The binder covered a mostly helical face of a DUF2007 domain-containing protein from Granulicella. Methionines and small residues formed the middle of this surface, with acidic side chains toward its edges.

Target sequence: MADLEAEKLVMVGRYLDPSEAQMAKGMLESAGVECFLQGENANAMVPMAFRVRLEVQRKDLDEAKALLAATGGLDDE

Starting binder: MEELIRRIERSKNREKLEKLFDKFMRAYRLASISPALGLAAYDELSRSVKELVKSVSPDEKKEILDVKKMMHRIMLELLRELSQ

The predicted pose of the binder on its target:
Amino acid sequence: MADLEAEKLVMVGRYLDPSEAQMAKGMLESAGVECFLQGENANAMVPMAFRVRLEVQRKDLDEAKALLAATGGLDDE
Amino acid sequence: MEELIRRIERSKNREKLEKLFDKFMRAYRLASISPALGLAAYDELSRSVKELVKSVSPDEKKEILDVKKMMHRIMLELLRELSQ
């Protein structure tokens, strides 16, 4: 039986620059980690005010963080 | 960049990594002309890595992804520099 909490989408990164969001998504996809961008339209309408969010399933969160930590462009905070 | 080249030259997976490096360099050079075209080419590289790692051992997958992380850092640095 699928664990519904394990498949719940959680945020792994936030990006003001949509190019950086796209690259982060590409890194996760290269590793076979399913991920989703949210807020692209709001970011395009009001740049620098709305971040693009990269989300993964909760079960993949630790792996996604590890993959992105080595890239040098993850966390604005 | 020199670190990336050295990593590839020393690898047991050199042939596979050289093919990826060719794609990376194309994307890198394109980004210097047009960031949008460079990103599109870089997306193609990301898909090539995804396909490649499906057919290799876990140790090979780890090395290929480590190299991909190096490429990511280099490309991100370029894009940030071009946006200044």
């Amino acid at each position: 039986m699928a664990d519904l909490e394990a498949e719940k989408l959680v945020m792994v990164g936030r990006y003001l620059d949509p190019s950086e969001a796209q690259m982060a998504k590409g890194m996760l996809e290269s590793a076979g980690v399913e991920c989703f961008l949210q807020g692209e339209n709001a970011n395009a309408m009001v740049p620098m005010a709305f971040r693009v969010r990269l989300e993964v399933q909760r079960k993949d969160l630790d792996e996604a963080k590890a993959l992105l930590a080595a890239t040098g462009g993850l966390d604005d905070e | 960049m020199e670190e990336l080249i050295r990593r590839i030259e020393r690898s047991k997976n050199r042939e596979k990594l050289e093919k990826l490096f060719d794609k990376f360099m194309r994307a890198y050079r394109l980004a210097s002309i047009s960031p949008a075209l460079g990103l599109a080419a870089y997306d193609e590289l990301s898909r090539s890595v995804k396909e490649l790692v499906k057919s290799v051992s876990p140790d090979e997958k780890k090395e290929i992804l480590d190299v991909k992380k190096m490429m990511h850092r280099i490309m991100l640095e370029l894009l940030r520099e071009l946006s200044q």

Nothing was tested at the bench: all structures and effects on binding came from computation. The binder met the target through its third and fourth helices. Each step was compared with the reference, the best design up to that point, beginning with the starting binder.

## Step 1: Lys50 and His72

Glutamate in place of Lys50, with serine in place of His72, made predicted binding much weaker. Lys50 had lain against the target's Glu29 and Ser30, and His72 against its Met23 and Thr71. No reliable pose emerged. Charge repulsion from Glu29 or the loss of the ring could have been responsible.

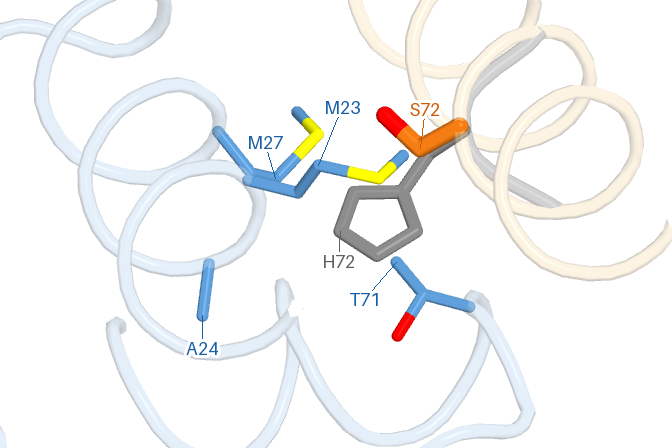
Serine in place of His72, overlaid on the earlier pose near target Met23, Met27 and Thr71, with the old side chain gray, the new one orange and target residues blue. Throughout, dashed lines are the polar contacts of just the one model drawn; the text counts only contacts that most of the models share.

## Step 2: Leu39 and Leu65

With glycine in place of Leu39 and alanine in place of Leu65, predicted binding fell sharply. The leucines had covered the target's Ser19 and its Ser30 and Ala31, respectively. The variant's placement was uncertain, but both swaps removed nonpolar bulk, and glycine may also have loosened the helix.

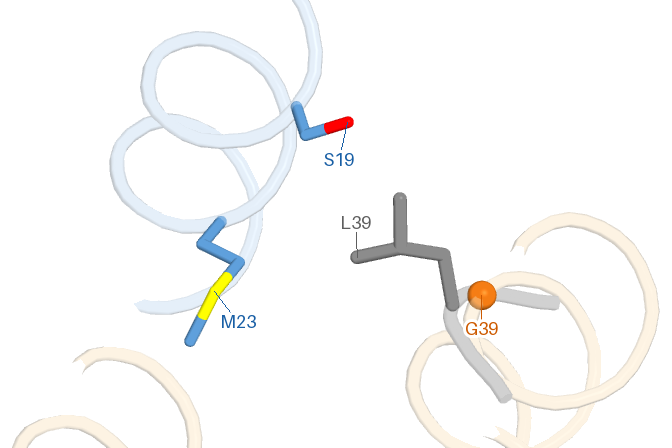
Glycine in place of Leu39, overlaid on the earlier pose near target Ser19 and Met23.

## Step 3: Ser46 and Lys50

Glutamine in place of Ser46 and tyrosine in place of Lys50 gave far weaker predicted binding. Ser46 had sat against the target's Gly26, with a backbone hydrogen bond to its Ser30. Such a close approach may have left no room for glutamine, though without a dependable pose the tyrosine was equally suspect.

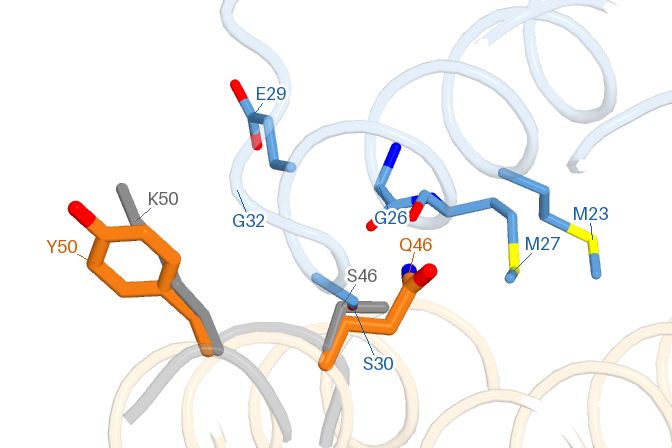
Glutamine in place of Ser46 and tyrosine in place of Lys50, near target Gly26, Glu29 and Ser30.

## Step 4: Tyr42 and Val49

Arginine in place of Tyr42, alongside alanine in place of Val49, weakened predicted binding greatly. Tyr42 had rested on the target's Met23, and Val49 on its Ser30. The new arrangement was unresolved. Aromatic rings pair well with methionine, so a charged replacement plausibly fitted poorly, while alanine offered less surface than valine.

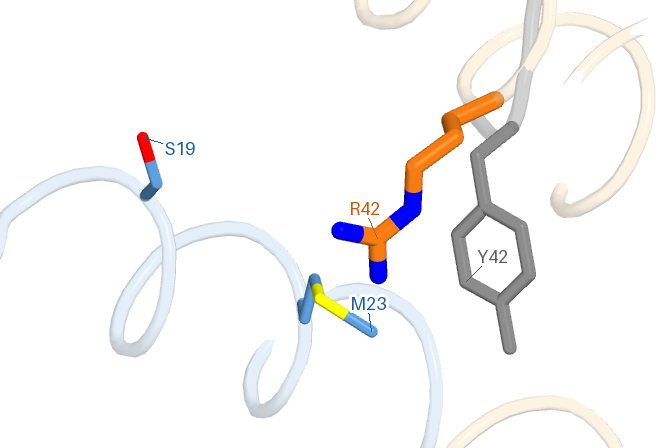
Arginine in place of Tyr42, overlaid on the earlier pose near target Ser19 and Met23.

## Step 5: Arg73 and Leu76

Valine went in place of Arg73 and phenylalanine in place of Leu76, and predicted binding was much weaker. Arg73 had hydrogen-bonded to the backbone of the target's Ala70, which valine's side chain cannot do. Leu76 had fitted against the target's Glu20 and Met23, where a ring might have been crowded. No trustworthy pose was available to test either idea.

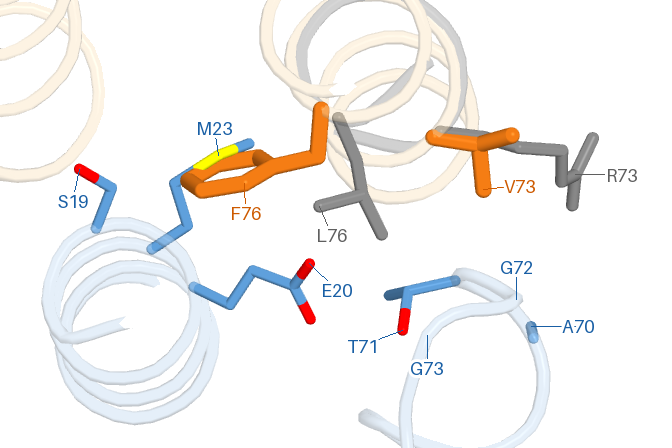
Valine in place of Arg73 and phenylalanine in place of Leu76, overlaid on the earlier pose near target Glu20, Met23 and Ala70.

## Step 6: Lys61 and Ser83

Arginine in place of both Lys61 and Ser83 made predicted binding stronger. Lys61 had only grazed the target's Ala31, whereas Arg61 hydrogen-bonded to its backbone. Ser83 had lacked a lasting partner, but Arg83 formed salt bridges with the target's Asp17 and Glu20. Long, positive side chains apparently extended the interface at both ends. The pair shared the credit, and this design became the reference.

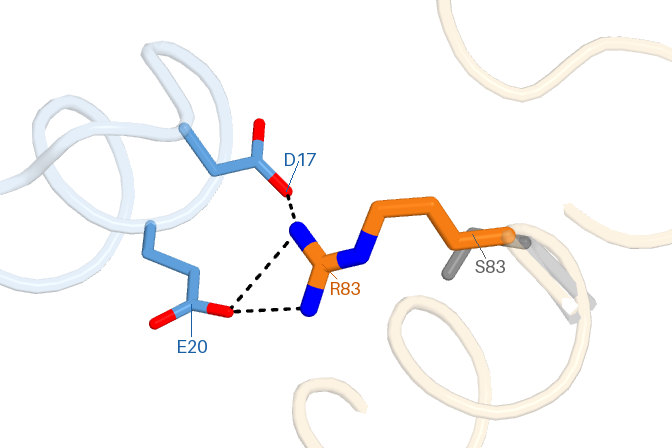
Arginine in place of Ser83, near target Asp17 and Glu20.

## Step 7: Tyr42 and Met75

Phenylalanine in place of both Tyr42 and Met75 left predicted binding far weaker. Both original residues had touched the target's Met23, and the variant could not be placed with confidence. Losing the tyrosine hydroxyl or crowding two rings around one methionine might explain the drop.

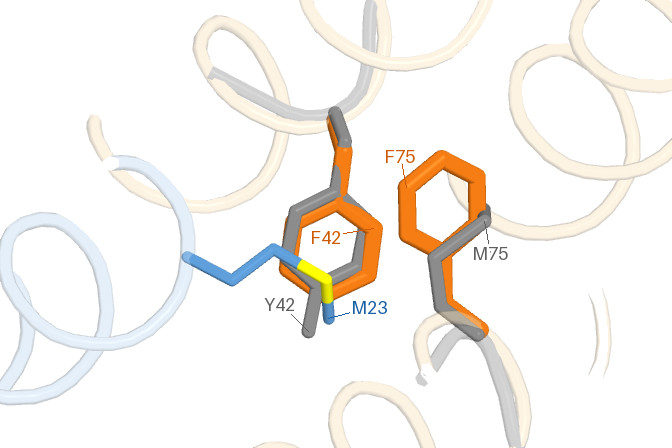
Phenylalanine in place of Tyr42 and Met75, overlaid on the earlier pose near target Met23.

## Step 8: Leu76 and Leu79

With arginine in place of Leu76 and glutamine in place of Leu79, predicted binding dropped steeply. Both leucines had helped enclose the target's Met23. No convincing pose remained, suggesting that polar groups made a poor cover for this nonpolar spot, even with the target's Glu20 nearby.

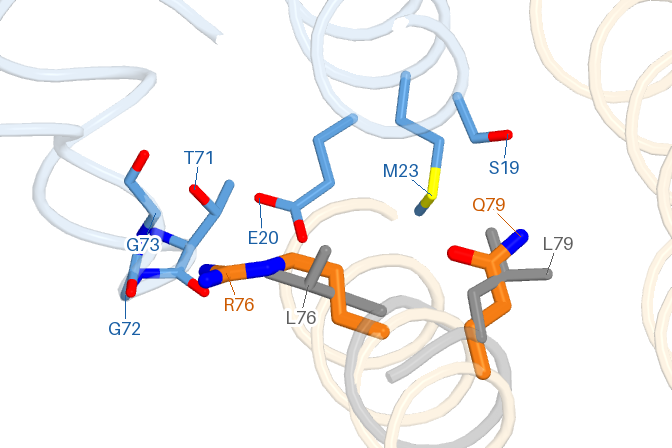
Arginine in place of Leu76 and glutamine in place of Leu79, overlaid on the earlier pose near target Glu20 and Met23.

## Step 9: Lys50 and Arg61

Arginine in place of Lys50 and lysine in place of Arg61 left predicted binding about the same. Arg50 kept the contacts with the target's Glu29 and Ser30 and added its Gly32. Lys61 gave up the hydrogen bond to the target's Ala31, and the binder's Lys68 lost its packing against Ser30. These changes may have cancelled out or mattered little. The reference stood.

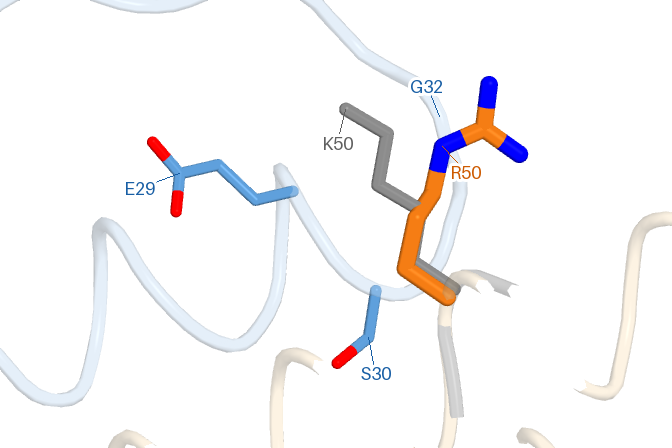
Arginine in place of Lys50, near target Glu29, Ser30 and Gly32.

## Step 10: Tyr42 and Leu76

Alanine in place of Tyr42 and glutamine in place of Leu76 brought a large weakening of predicted binding. The pose was again uncertain. Both swaps probably thinned the nonpolar cover over the target's Met23, one by removing a ring and the other by introducing an amide.

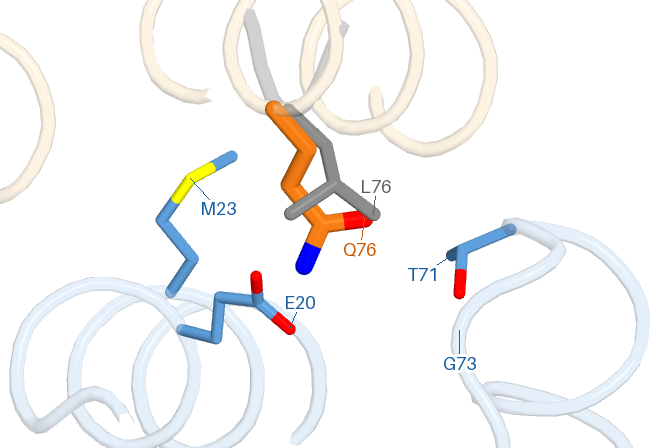
Glutamine in place of Leu76, overlaid on the earlier pose near target Glu20 and Met23.

## Step 11: Lys68 and Lys69

Histidine in place of Lys68, with valine in place of Lys69, strengthened predicted binding. His68 retained the contact with the target's Met27 and the hydrogen bond to its Ser30. Val69 kept the target's Met27, Ala70 and Thr71 but no longer reached Leu67. The binder's His72 gained contact with Met27, while its Ser46 and Leu65 lost their links to Ser30. Compact, less charged residues likely suited the methionine better than lysines had. Both swaps were carried into the new reference.

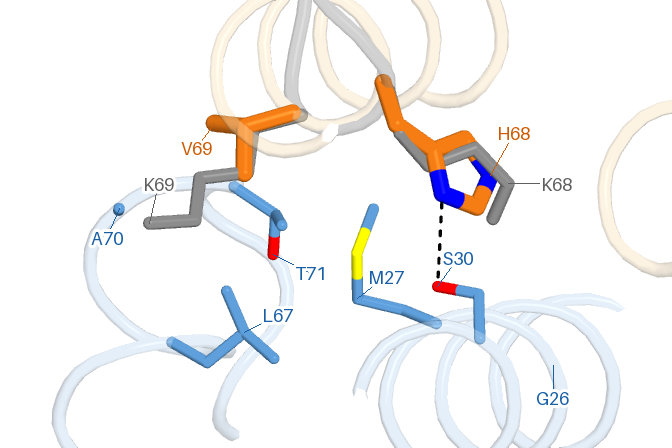
Histidine in place of Lys68 and valine in place of Lys69, near target Met27, Ser30 and Ala70.

## Step 12: Lys50 and Arg73

Predicted binding was far weaker with tyrosine in place of Lys50 and threonine in place of Arg73. Tyr50 touched the target's Ser30 and Gly32 but left Glu29. Thr73 hydrogen-bonded to the backbone of the target's Thr71 instead of Ala70. A new salt bridge from the binder's Arg61 to the target's Glu63 did not compensate. Removing positive charge from beside an acidic target may have been costly.

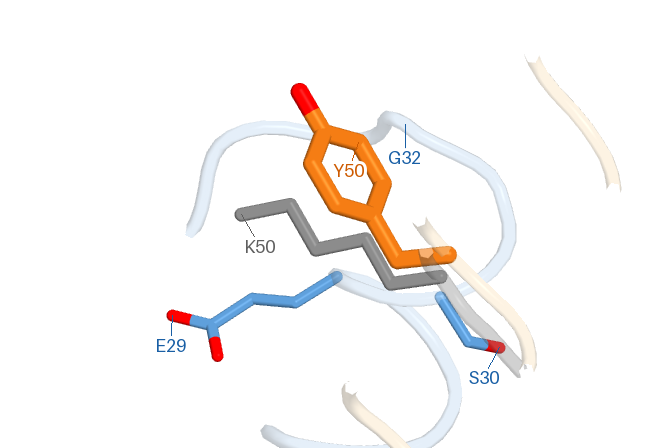
Tyrosine in place of Lys50, near target Glu29, Ser30 and Gly32.

## Step 13: Arg10 and Met75

Serine in place of Arg10 and phenylalanine in place of Met75 barely altered predicted binding. Position 10, in the first helix, had no steady target contact either way. Phe75 lay against the target's Met23 as methionine had, while the binder's Leu39 lost touch with it. The reference was kept.

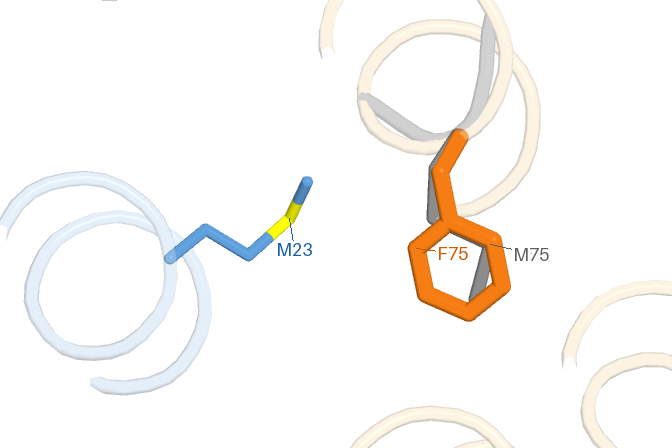
Phenylalanine in place of Met75, near target Met23.

## Step 14: Arg6 and Met75

Lysine in place of Arg6, again with phenylalanine in place of Met75, left predicted binding essentially unchanged. Neither residue at position 6 engaged the target. Phe75 once more met the target's Met23 at the apparent expense of the binder's Leu39, and neither swap was retained.

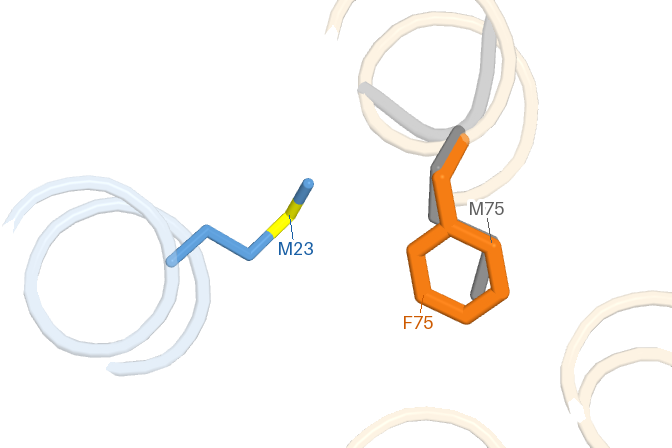
Phenylalanine in place of Met75, beside target Met23.

## Step 15: Glu18 and Met75

With arginine in place of Glu18 and phenylalanine in place of Met75, predicted binding held level, and so the reference stayed. Position 18, in the second helix, made no lasting target contact, and the same exchange occurred at the target's Met23. This repeated tolerance of Phe75 suggested that the loss in step 7 involved Phe42, although the background had since changed.

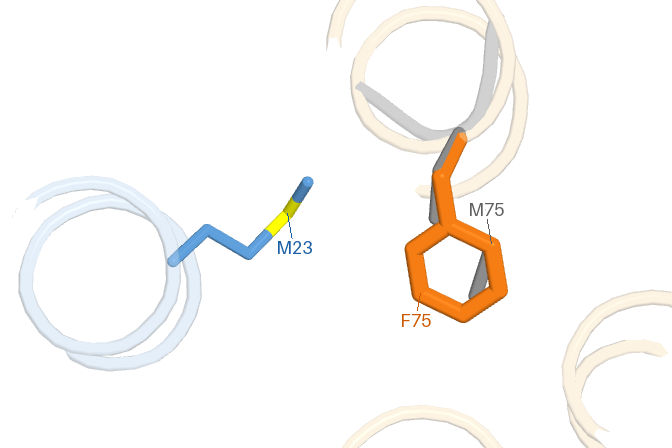
Phenylalanine in place of Met75, shown with target Met23.

## Step 16: Arg61 and Arg73

Glutamate in place of Arg61 and methionine in place of Arg73 made predicted binding much weaker. Glu61 found no steady partner, and Met73 still touched the target's Thr71. The hydrogen bonds to the target's backbone at Ala31 and Ala70 both vanished. Since step 9 had tolerated losing the former, the Ala70 bond or the more negative charge seemed the likelier cause.

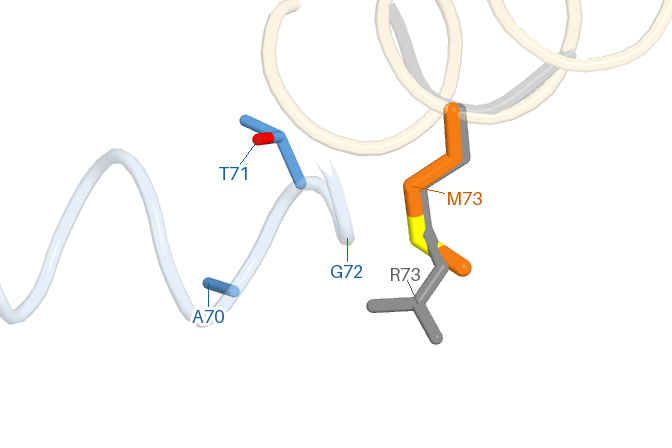
Methionine in place of Arg73, near target Ala70 and Thr71.

## What the predictions favored

The best design came from step 11. It carried Arg61, His68, Val69 and Arg83, had a confidently modelled interface, and showed stronger predicted binding than the start.

Final binder: MEELIRRIERSKNREKLEKLFDKFMRAYRLASISPALGLAAYDELSRSVKELVKSVSPDERKEILDVHVMMHRIMLELLRELRQ

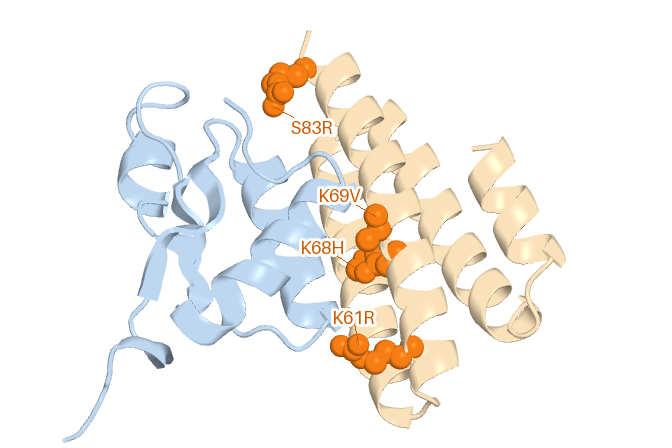
The final complex, with the target pale blue, the binder pale orange and side chains that differ from the start as orange spheres.

Because swaps came in pairs, preferences at single positions remained inferences. The predictions favored a largely nonpolar cover for the target's Met23, supplied by the binder's Leu39, Tyr42, His72, Met75 and Leu76, with phenylalanine tolerated at 75. Over the target's Met27, they favored compact His68 and Val69. The binder's small Ser46 faced the target's Gly26, Asp43 hydrogen-bonded to its Gln22, and Val49 and Leu65 covered its Ser30 and Ala31.

Around that core, the predictions favored positive binder residues: Arg80 and Arg83 by the target's Glu20 and Asp17, Arg73 at its Ala70 backbone, and lysine or arginine at 50 and 61. They argued against replacing Tyr42 or Leu76, shrinking the nonpolar contacts, enlarging Ser46, or stripping positive charge from the rim.